The target is the Antitoxin Xre/MbcA/ParS-like toxin-binding domain-containing protein from Roseivivax, and the binder is a minibinder of 76 residues.

Target sequence: MHESSTESRRKLIELLEAKVGRERAREFLHTPNPILGWQKPAEILDADHLGLMRMTVLVTSMGRESVAA

Starting binder sequence: SPELEEIEREEAEALARAILRIGREAGWSDEEIRRNIRAASRDPRYRRRVVRTIVELHPEFAEAFRAIERRKRAAA

Computed backbone of the complex, before any changes:
């Protein structure tokens, strides 16, 4: 992988923050999630390329939080 | 079987389109998108896990992959 996984993780965290806000993003990343087999998103994101892909699929599937105009 | 091979090609195309759209939404470069598509093409175990992830976590794409799985079972 020529582009570092650190950069890909940063981009994904920024996307999550854009969707749900900074505080909710931090809570989400550190909260065990039943959809993920009670693993924390942060742990999955850091584990390997599949984990990064799984989190990318999940975050991109999330509807916009109500970002009031 | 020729029918199964055709269905598997369709799955590969559907997966490439899904990875492309997901990657663009995630801000991936074209190079990164191509690497992920190629990884799924070259490694059947990785591909299967990615498809499973999409089916589990991405409702819009999940229906297409479920339909493909039903067709594979019917053809087998």
């Amino acid at each position: 992988m020529h582009e570092s996984s650190t950069e890909s993780r940063r981009k994904l965290i920024e996307l999550l923050e854009a969707k749900v806000g900074r505080e909710r993003a931090r809570e989400f990343l550190h909260t065990p999630n039943p959809i993920l087999g009670w693993q924390k998103p942060a742990e999955i994101l850091d584990a390997d390329h599949l984990g990064l892909m799984r989190m990318t699929v999940l975050v991109t599937s999330m509807g916009r939080e109500s970002v009031a105009a | 079987s020729p029918e199964l091979e055709e269905i598997e090609r369709e799955e590969a195309e559907a997966l490439a389109r899904a990875i492309l759209r997901i990657g663009r939404e995630a801000g991936w470069s074209d190079e990164e998108i191509r690497r992920n598509i190629r990884a799924a093409s070259r490694d059947p175990r990785y591909r299967r896990r990615v498809v499973r992830t999409i089916v589990e976590l991405h409702p819009e794409f999940a229906e297409a992959f479920r339909a493909i799985e039903r067709r594979k079972r019917a053809a087998a």

Both the structures and the changes in binding described here are a computational model's predictions; none of them has been observed in an experiment.

The first swap is A26L, in the binder's helix 1. Would you keep the A26L variant or drop it?

Result: Drop it; predicted binding suffers badly. In the starting design, Ala26 makes only light contact with the target's Lys11, Leu15, Thr56 and Thr60. With Leu26 the model no longer places the binder with confidence, so there are no new contacts to read. The likely reason is size: leucine is much bulkier than alanine, and this spot seems to have little room. The starting design stays the running best.

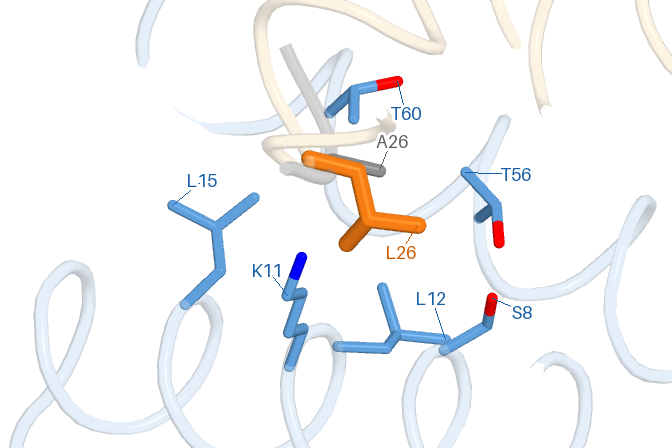
Close-up of A26L, with the old side chain in gray, the new one in orange and target residues including Lys11, Leu15, Thr56 and Thr60 in blue. Only one of the repeated predictions is pictured each time, with dashes for its possible hydrogen bonds; a bond that most other predictions lack is treated as absent in the text.

The next step moves to helix 3 of the binder, with V50Q. Does V50Q weaken the interaction between the binder and the target?

Result: Yes, the model expects it to be much weaker. Val50 rests against the target's Met53, one greasy side chain on another. With Gln50 the predicted pose is lost. Glutamine is polar, and probably a poor partner for Met53. The swap is not carried forward.

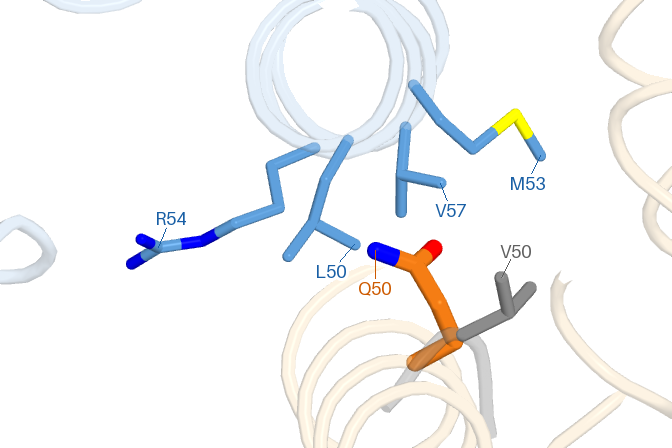
Close-up of V50Q, with target residues Leu50, Met53, Arg54 and Val57.

Now consider P59L, at the start of the binder's helix 4. What consequence does P59L have for the binding of the binder to the target?

Result: Binding becomes weaker, by a plain margin in the prediction. Neither Pro59 nor Leu59 holds a lasting contact with the target, and the binder's Tyr46 even gains a hydrogen bond to the target's His49. The contacts therefore don't explain the loss. The starting design remains the running best.

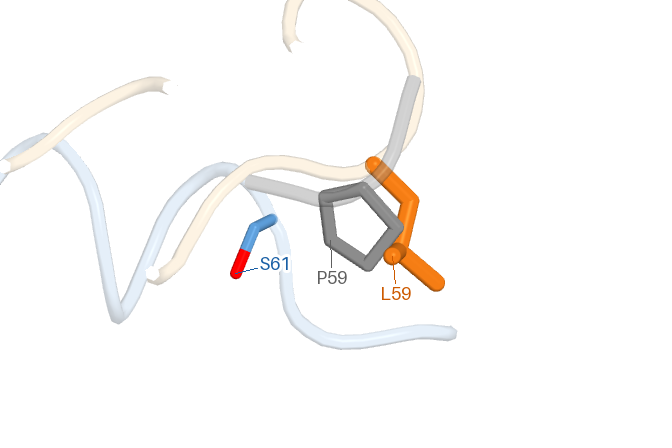
Close-up of P59L, with target residue Ser61.

This step makes three swaps at once: W28N in the loop after helix 1, and I54Y and L57Y in helix 3. Would you keep the W28N, I54Y, L57Y variant or drop it?

Result: Drop it; the computed binding is far worse. In the running best, Trp28 lies against the target's Met53 and Thr56, Ile54 against Val57, and Leu57 against Ile35, Val57 and Leu58. The model finds no trustworthy pose for the triple variant. Asparagine is small and polar where a large aromatic ring sat, and the tyrosines are bulkier than the residues they replace, so either change could hurt. The trial cannot say which swap does the damage.

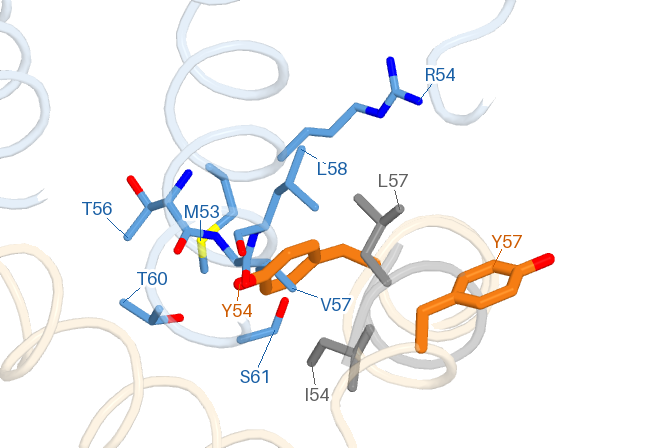
Close-up of I54Y and L57Y, laid onto the earlier design's pose, with target residues including Met53, Val57, Leu58 and Ser61.

R35E reverses a charge in the binder's helix 2. Does R35E weaken the interaction between the binder and the target?

Result: No, the interaction is predicted to tighten, by a plain margin. Arg35 leans on the target's His2, while Glu35 has no lasting contact at all. The contacts don't show where the gain comes from; they suggest only that the touch on His2 is worth little. R35E is carried forward, and the design that contains it is the running best.

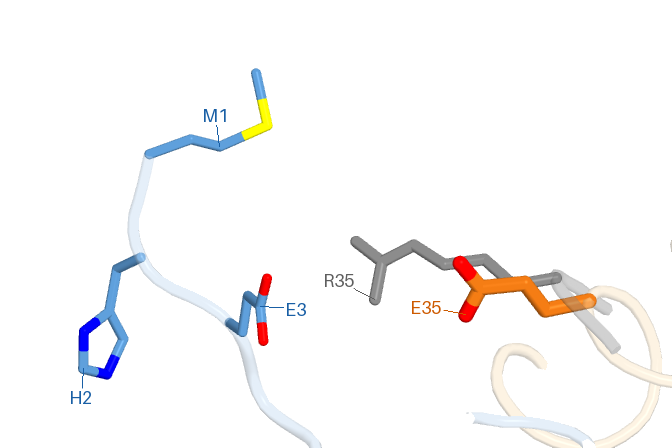
Close-up of R35E, with target residues Met1, His2 and Glu3.

Back in the loop after helix 1, W28F exchanges one aromatic residue for another. What consequence does W28F have for the binding of the binder to the target?

Result: Binding becomes much weaker in the model. Trp28 covers the target's Met53 and Thr56, and with Phe28 as the only change the pose is no longer confident. Phenylalanine has a smaller ring, which may fill this place less well in this version of the binder. The tryptophan stays.

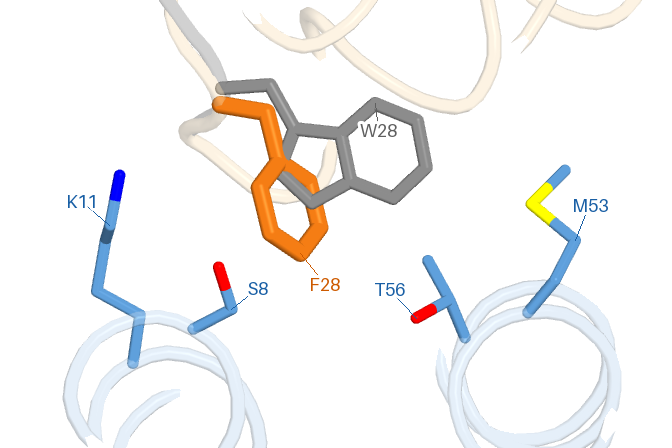
Close-up of W28F, laid onto the earlier design's pose, with target residues Ser8, Lys11, Met53 and Thr56.

Three swaps come together again: I22V in helix 1, with E32R and N36R in helix 2. Would you keep the I22V, E32R, N36R variant or drop it?

Result: Drop it; predicted binding suffers heavily. Before the change, Ile22 nestles against the target's Val57 and Thr60, Glu32 bonds to Ser8 and forms a salt bridge with Lys11, and Asn36 just grazes Met53. Afterwards there is no reliable pose. Arg32 would bring a positive charge toward the positive Lys11, a plausible source of trouble, though the other two swaps may contribute. The running best is unchanged.

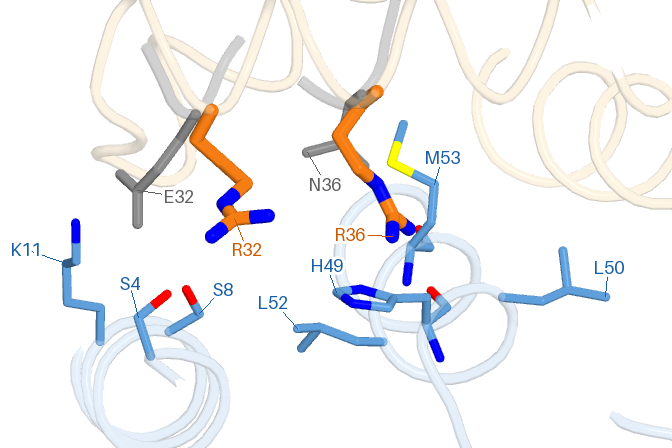
Close-up of E32R and N36R, laid onto the earlier design's pose, with target residues including Ser8, Lys11 and Met53.

L57I, in helix 3, keeps the number of atoms the same and changes only their arrangement. Does L57I weaken the interaction between the binder and the target?

Result: Yes, and by a large margin in the prediction. Leu57 sits among the target's Ile35, Val57 and Leu58. Ile57 is just as greasy, yet the confident pose disappears. Since polarity and size barely change, shape is the likeliest culprit. Leu57 is kept.

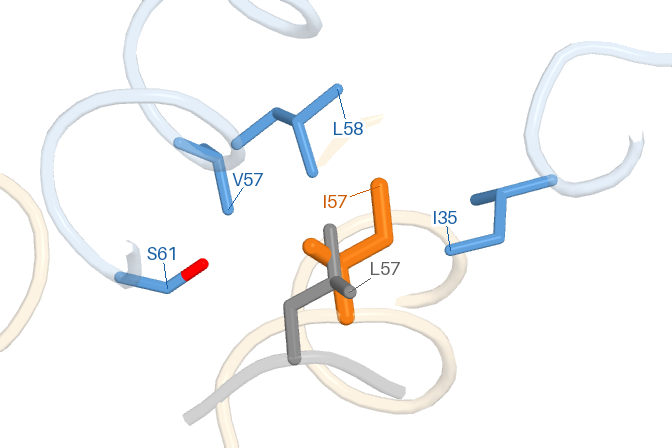
Close-up of L57I, with target residues Ile35, Val57, Leu58 and Ser61.

The next three swaps are E25D in helix 1, and T53E and I54M in helix 3. What consequence do E25D, T53E and I54M have for the binding of the binder to the target?

Result: Almost none; predicted binding is about the same. Asp25 still touches the target's Thr60 but loses Glu25's salt bridge with Arg64. Glu53 stays against Arg54 and gives up Val57, while Met54 keeps its hold on Val57. Elsewhere, the binder's Glu56 gains a salt bridge with Arg54, and Glu32 loses its hydrogen bond to Ser8. Gains and losses may simply offset each other. With no improvement, these swaps are not carried forward.

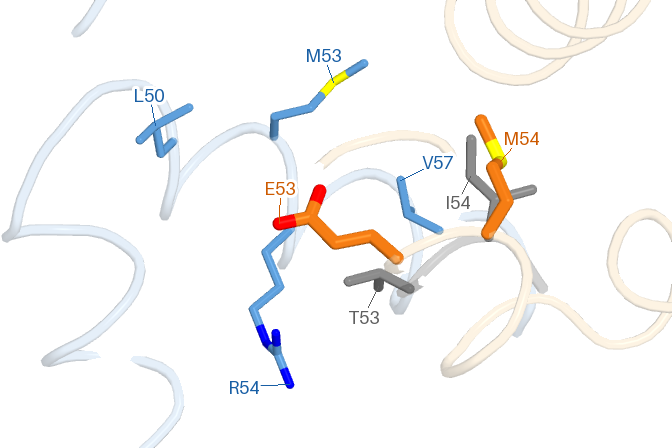
Close-up of T53E and I54M, with target residues Leu50, Met53, Arg54 and Val57.

This step makes the binder greasier at three places: V50M and T53L in helix 3, and H58L in the loop that follows. Would you keep the V50M, T53L, H58L variant or drop it?

Result: Drop it; the model predicts far worse binding. Val50 had rested on the target's Met53, and Thr53 on Arg54 and Val57. His58 had hydrogen-bonded to the backbone of Val57 and to Thr60, while also touching Ser61. No confident pose survives. Leucine's side chain cannot form hydrogen bonds, so H58L probably costs something, but the three swaps are not separated here.

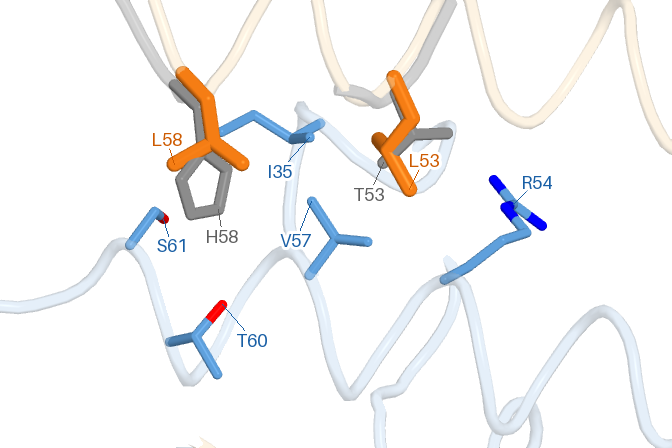
Close-up of T53L and H58L, with target residues Ile35, Arg54, Val57, Thr60 and Ser61.

A26L returns, this time in a binder that already carries R35E. Does A26L weaken the interaction between the binder and the target?

Result: Yes, the predicted loss is again large. Ala26 lightly touches the target's Leu15, Thr56 and Thr60, and Leu26 again leaves the model without a dependable pose. The same swap fails in both versions of the binder, which fits the idea that extra bulk is unwelcome here. Ala26 stays.

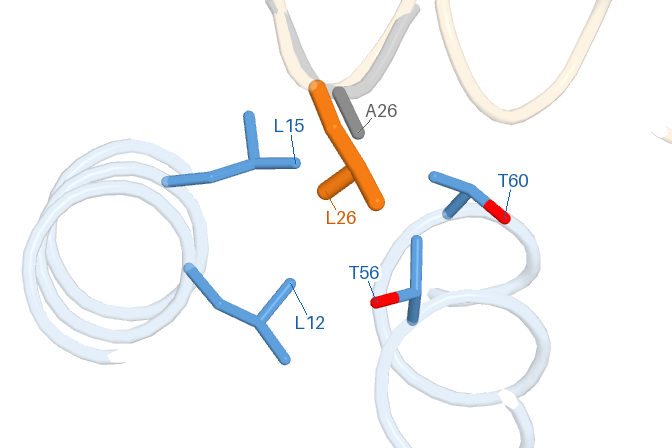
Close-up of A26L, laid onto the earlier design's pose, with target residues Leu12, Leu15, Thr56 and Thr60.

I19P puts a proline into helix 1. What consequence does I19P have for the binding of the binder to the target?

Result: Binding becomes far weaker, according to the model. Ile19 makes only slight contact with the target's Met53, so the lost contact alone seems too small to account for this. Proline tends to disrupt helices, and the damage is more likely to the binder's own shape. The running best stands.

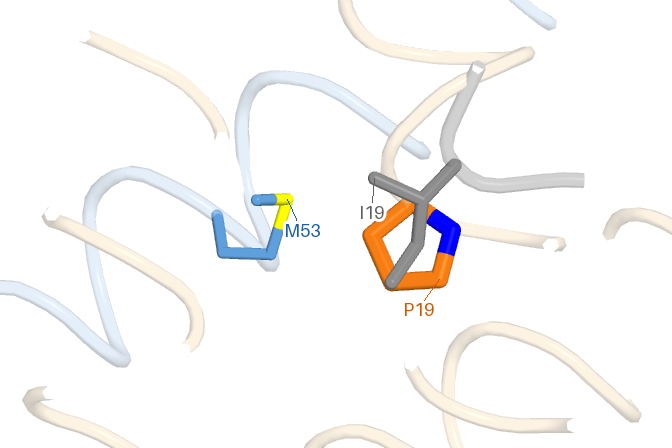
Close-up of I19P, with target residue Met53.

Three swaps follow: E32D in helix 2, Y46F in helix 3 and E60S in helix 4. Would you keep the E32D, Y46F, E60S variant or drop it?

Result: Drop it; binding is predicted to suffer, though less drastically than in the steps where the pose is lost. Glu32 had held the target's Ser8 and Lys11, Tyr46 had covered His49, Leu50 and Met53, and Glu60 had paired with Arg64. None of the three replacements keeps a lasting contact. Two lost salt bridges are a reasonable explanation: aspartate is shorter than glutamate, and serine has no charge. The share of each swap remains unknown.

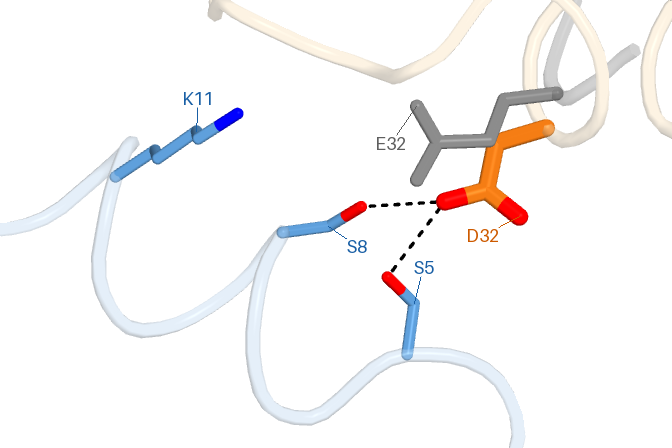
Close-up of E32D, with target residues Ser5, Ser8 and Lys11.

V50M, seen earlier in a group, is now made alone. Does V50M weaken the interaction between the binder and the target?

Result: Yes, it is predicted to be much weaker. Val50 touches the target's Met53, and Met50 leaves no confident pose. Methionine is also greasy, so polarity is not the issue; its longer side chain may not fit. This swap alone is enough to spoil the prediction, and Val50 is retained.

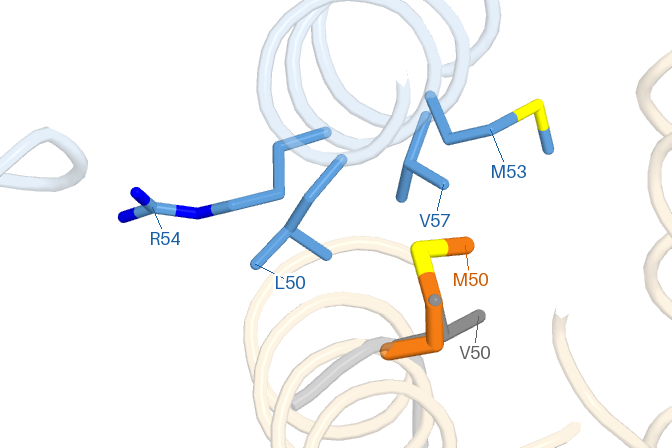
Close-up of V50M, with target residues Leu50, Met53, Arg54 and Val57.

The next group is E25Y in helix 1, S29Q in the following loop and E32P in helix 2. What consequence do E25Y, S29Q and E32P have for the binding of the binder to the target?

Result: Binding becomes weaker by a plain margin in the model. Tyr25 gains the target's Leu15 and Val67 and keeps Thr60, but the salt bridge from Glu25 to Arg64 is gone, as is the one from the binder's Glu60. Pro32 touches Ser4 in place of Glu32's links to Ser8 and Lys11, and Gln29 holds nothing. The new greasy contacts probably don't repay the lost charge pairs. None of these swaps is carried forward.

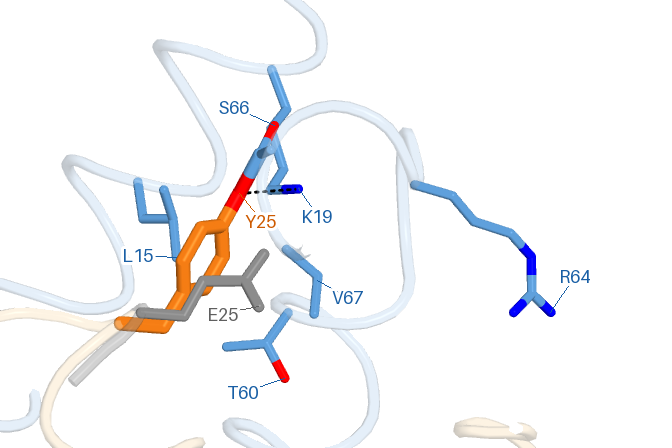
Close-up of E25Y, with target residues including Leu15, Thr60, Arg64 and Val67.

Now S41A in helix 2, V50L in helix 3 and A67E in helix 4 are made together. Would you keep the S41A, V50L, A67E variant or drop it?

Result: Drop it; predicted binding is plainly worse. Leu50 still meets the target's Met53, as Val50 did, and positions 41 and 67 have no lasting contact before or after. The contacts offer no explanation, and the loss cannot be assigned to one swap. The running best still differs from the start only by R35E.

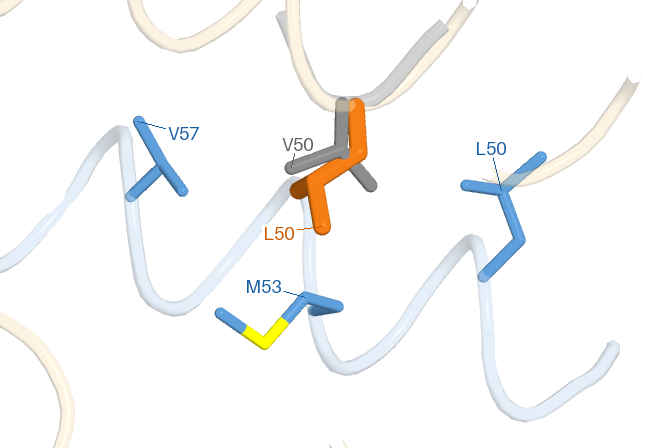
Close-up of V50L, with target residues Leu50, Met53 and Val57.

T53D places a negative charge in helix 3. Does T53D weaken the interaction between the binder and the target?

Result: No, the interaction is predicted to become plainly stronger. Thr53 had touched the target's Arg54 and Val57; Asp53 gives up Val57 and forms a salt bridge with Arg54. Opposite charges attract, which probably outweighs the lost contact. T53D joins R35E in the running best.

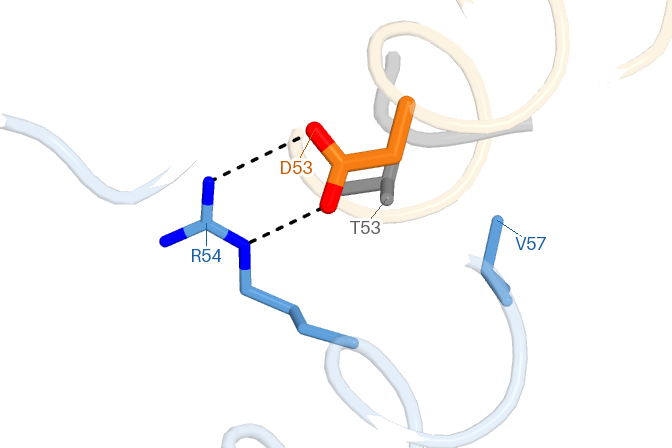
Close-up of T53D, with target residues Arg54 and Val57.

The next step combines W28F in the loop after helix 1 with Y46F and R49E in helix 3. What consequence do W28F, Y46F and R49E have for the binding of the binder to the target?

Result: Binding becomes stronger, again by a plain margin in the prediction. Phe28 still touches the target's Thr56, trades Met53 for Ser8 and Lys11, and no longer costs the pose. Phe46 keeps Leu50 and Met53 but lets go of His49, which the binder's Ala39 and Ala40 now touch. Arg49 had sat near the target's Arg54, like charge beside like; Glu49 forms a salt bridge with it. That reversal is a likely contributor, but the three swaps are not tested apart. All three are carried forward.

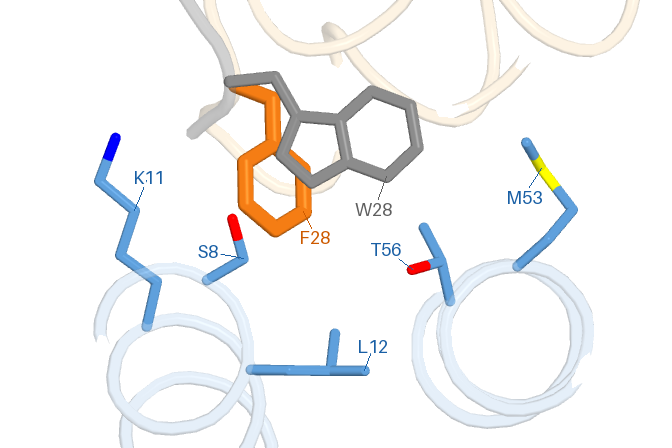
Close-up of W28F, with target residues including Ser8, Lys11, Met53 and Thr56.

This last running best is the overall best, with R35E, T53D, W28F, Y46F and R49E, and its predicted binding is far better than the start's.

Final binder sequence: SPELEEIEREEAEALARAILRIGREAGFSDEEIRENIRAASRDPRFRREVVRDIVELHPEFAEAFRAIERRKRAAA

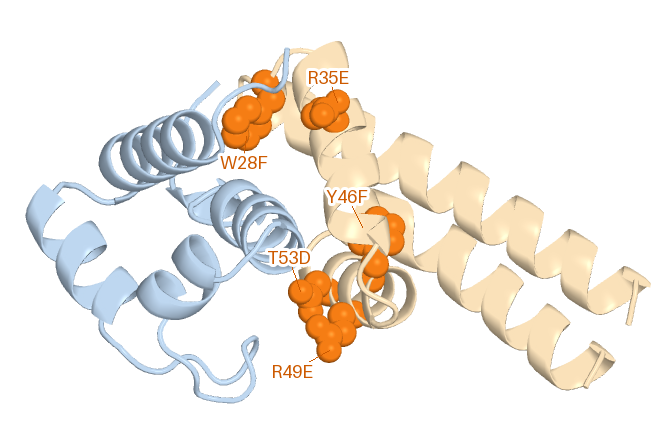
The whole final complex, with the target in pale blue, the binder in pale orange and the side chains that differ from the start as orange spheres.

What does this target want from a binder? The predictions favor a greasy core ringed by negative charge. In the core, the binder's Val50 and Phe46 meet the target's Met53, with Phe46 also on Leu50, while Ile54 and Leu57 cover Val57, Ile35 and Leu58. Fit matters as much as greasiness: position 50 does badly with glutamine or methionine alone, and position 57 with isoleucine. Position 54 seems to accept methionine, though only a grouped trial shows it. Position 26 should stay small, and position 19 should not be proline.

Around the core, the target's Lys11, Arg54 and Arg64 call for acidic side chains. Asp53 has the clearest support, since it was tested alone; Glu49 opposite Arg54 looks helpful but arrived in a group. Glu32 near Lys11, and Glu25 and Glu60 near Arg64, are worth keeping, because the groups that remove Glu32's or Glu60's charge pairs do worse, though E25D within a group costs little. His58 is best left able to hydrogen-bond.

Two cautions remain. Phenylalanine at position 28 fails alone yet sits well in the final combination, so a swap's value can depend on its neighbors. And R35E and P59L change predicted binding without a contact to explain it, so contacts alone are an incomplete guide.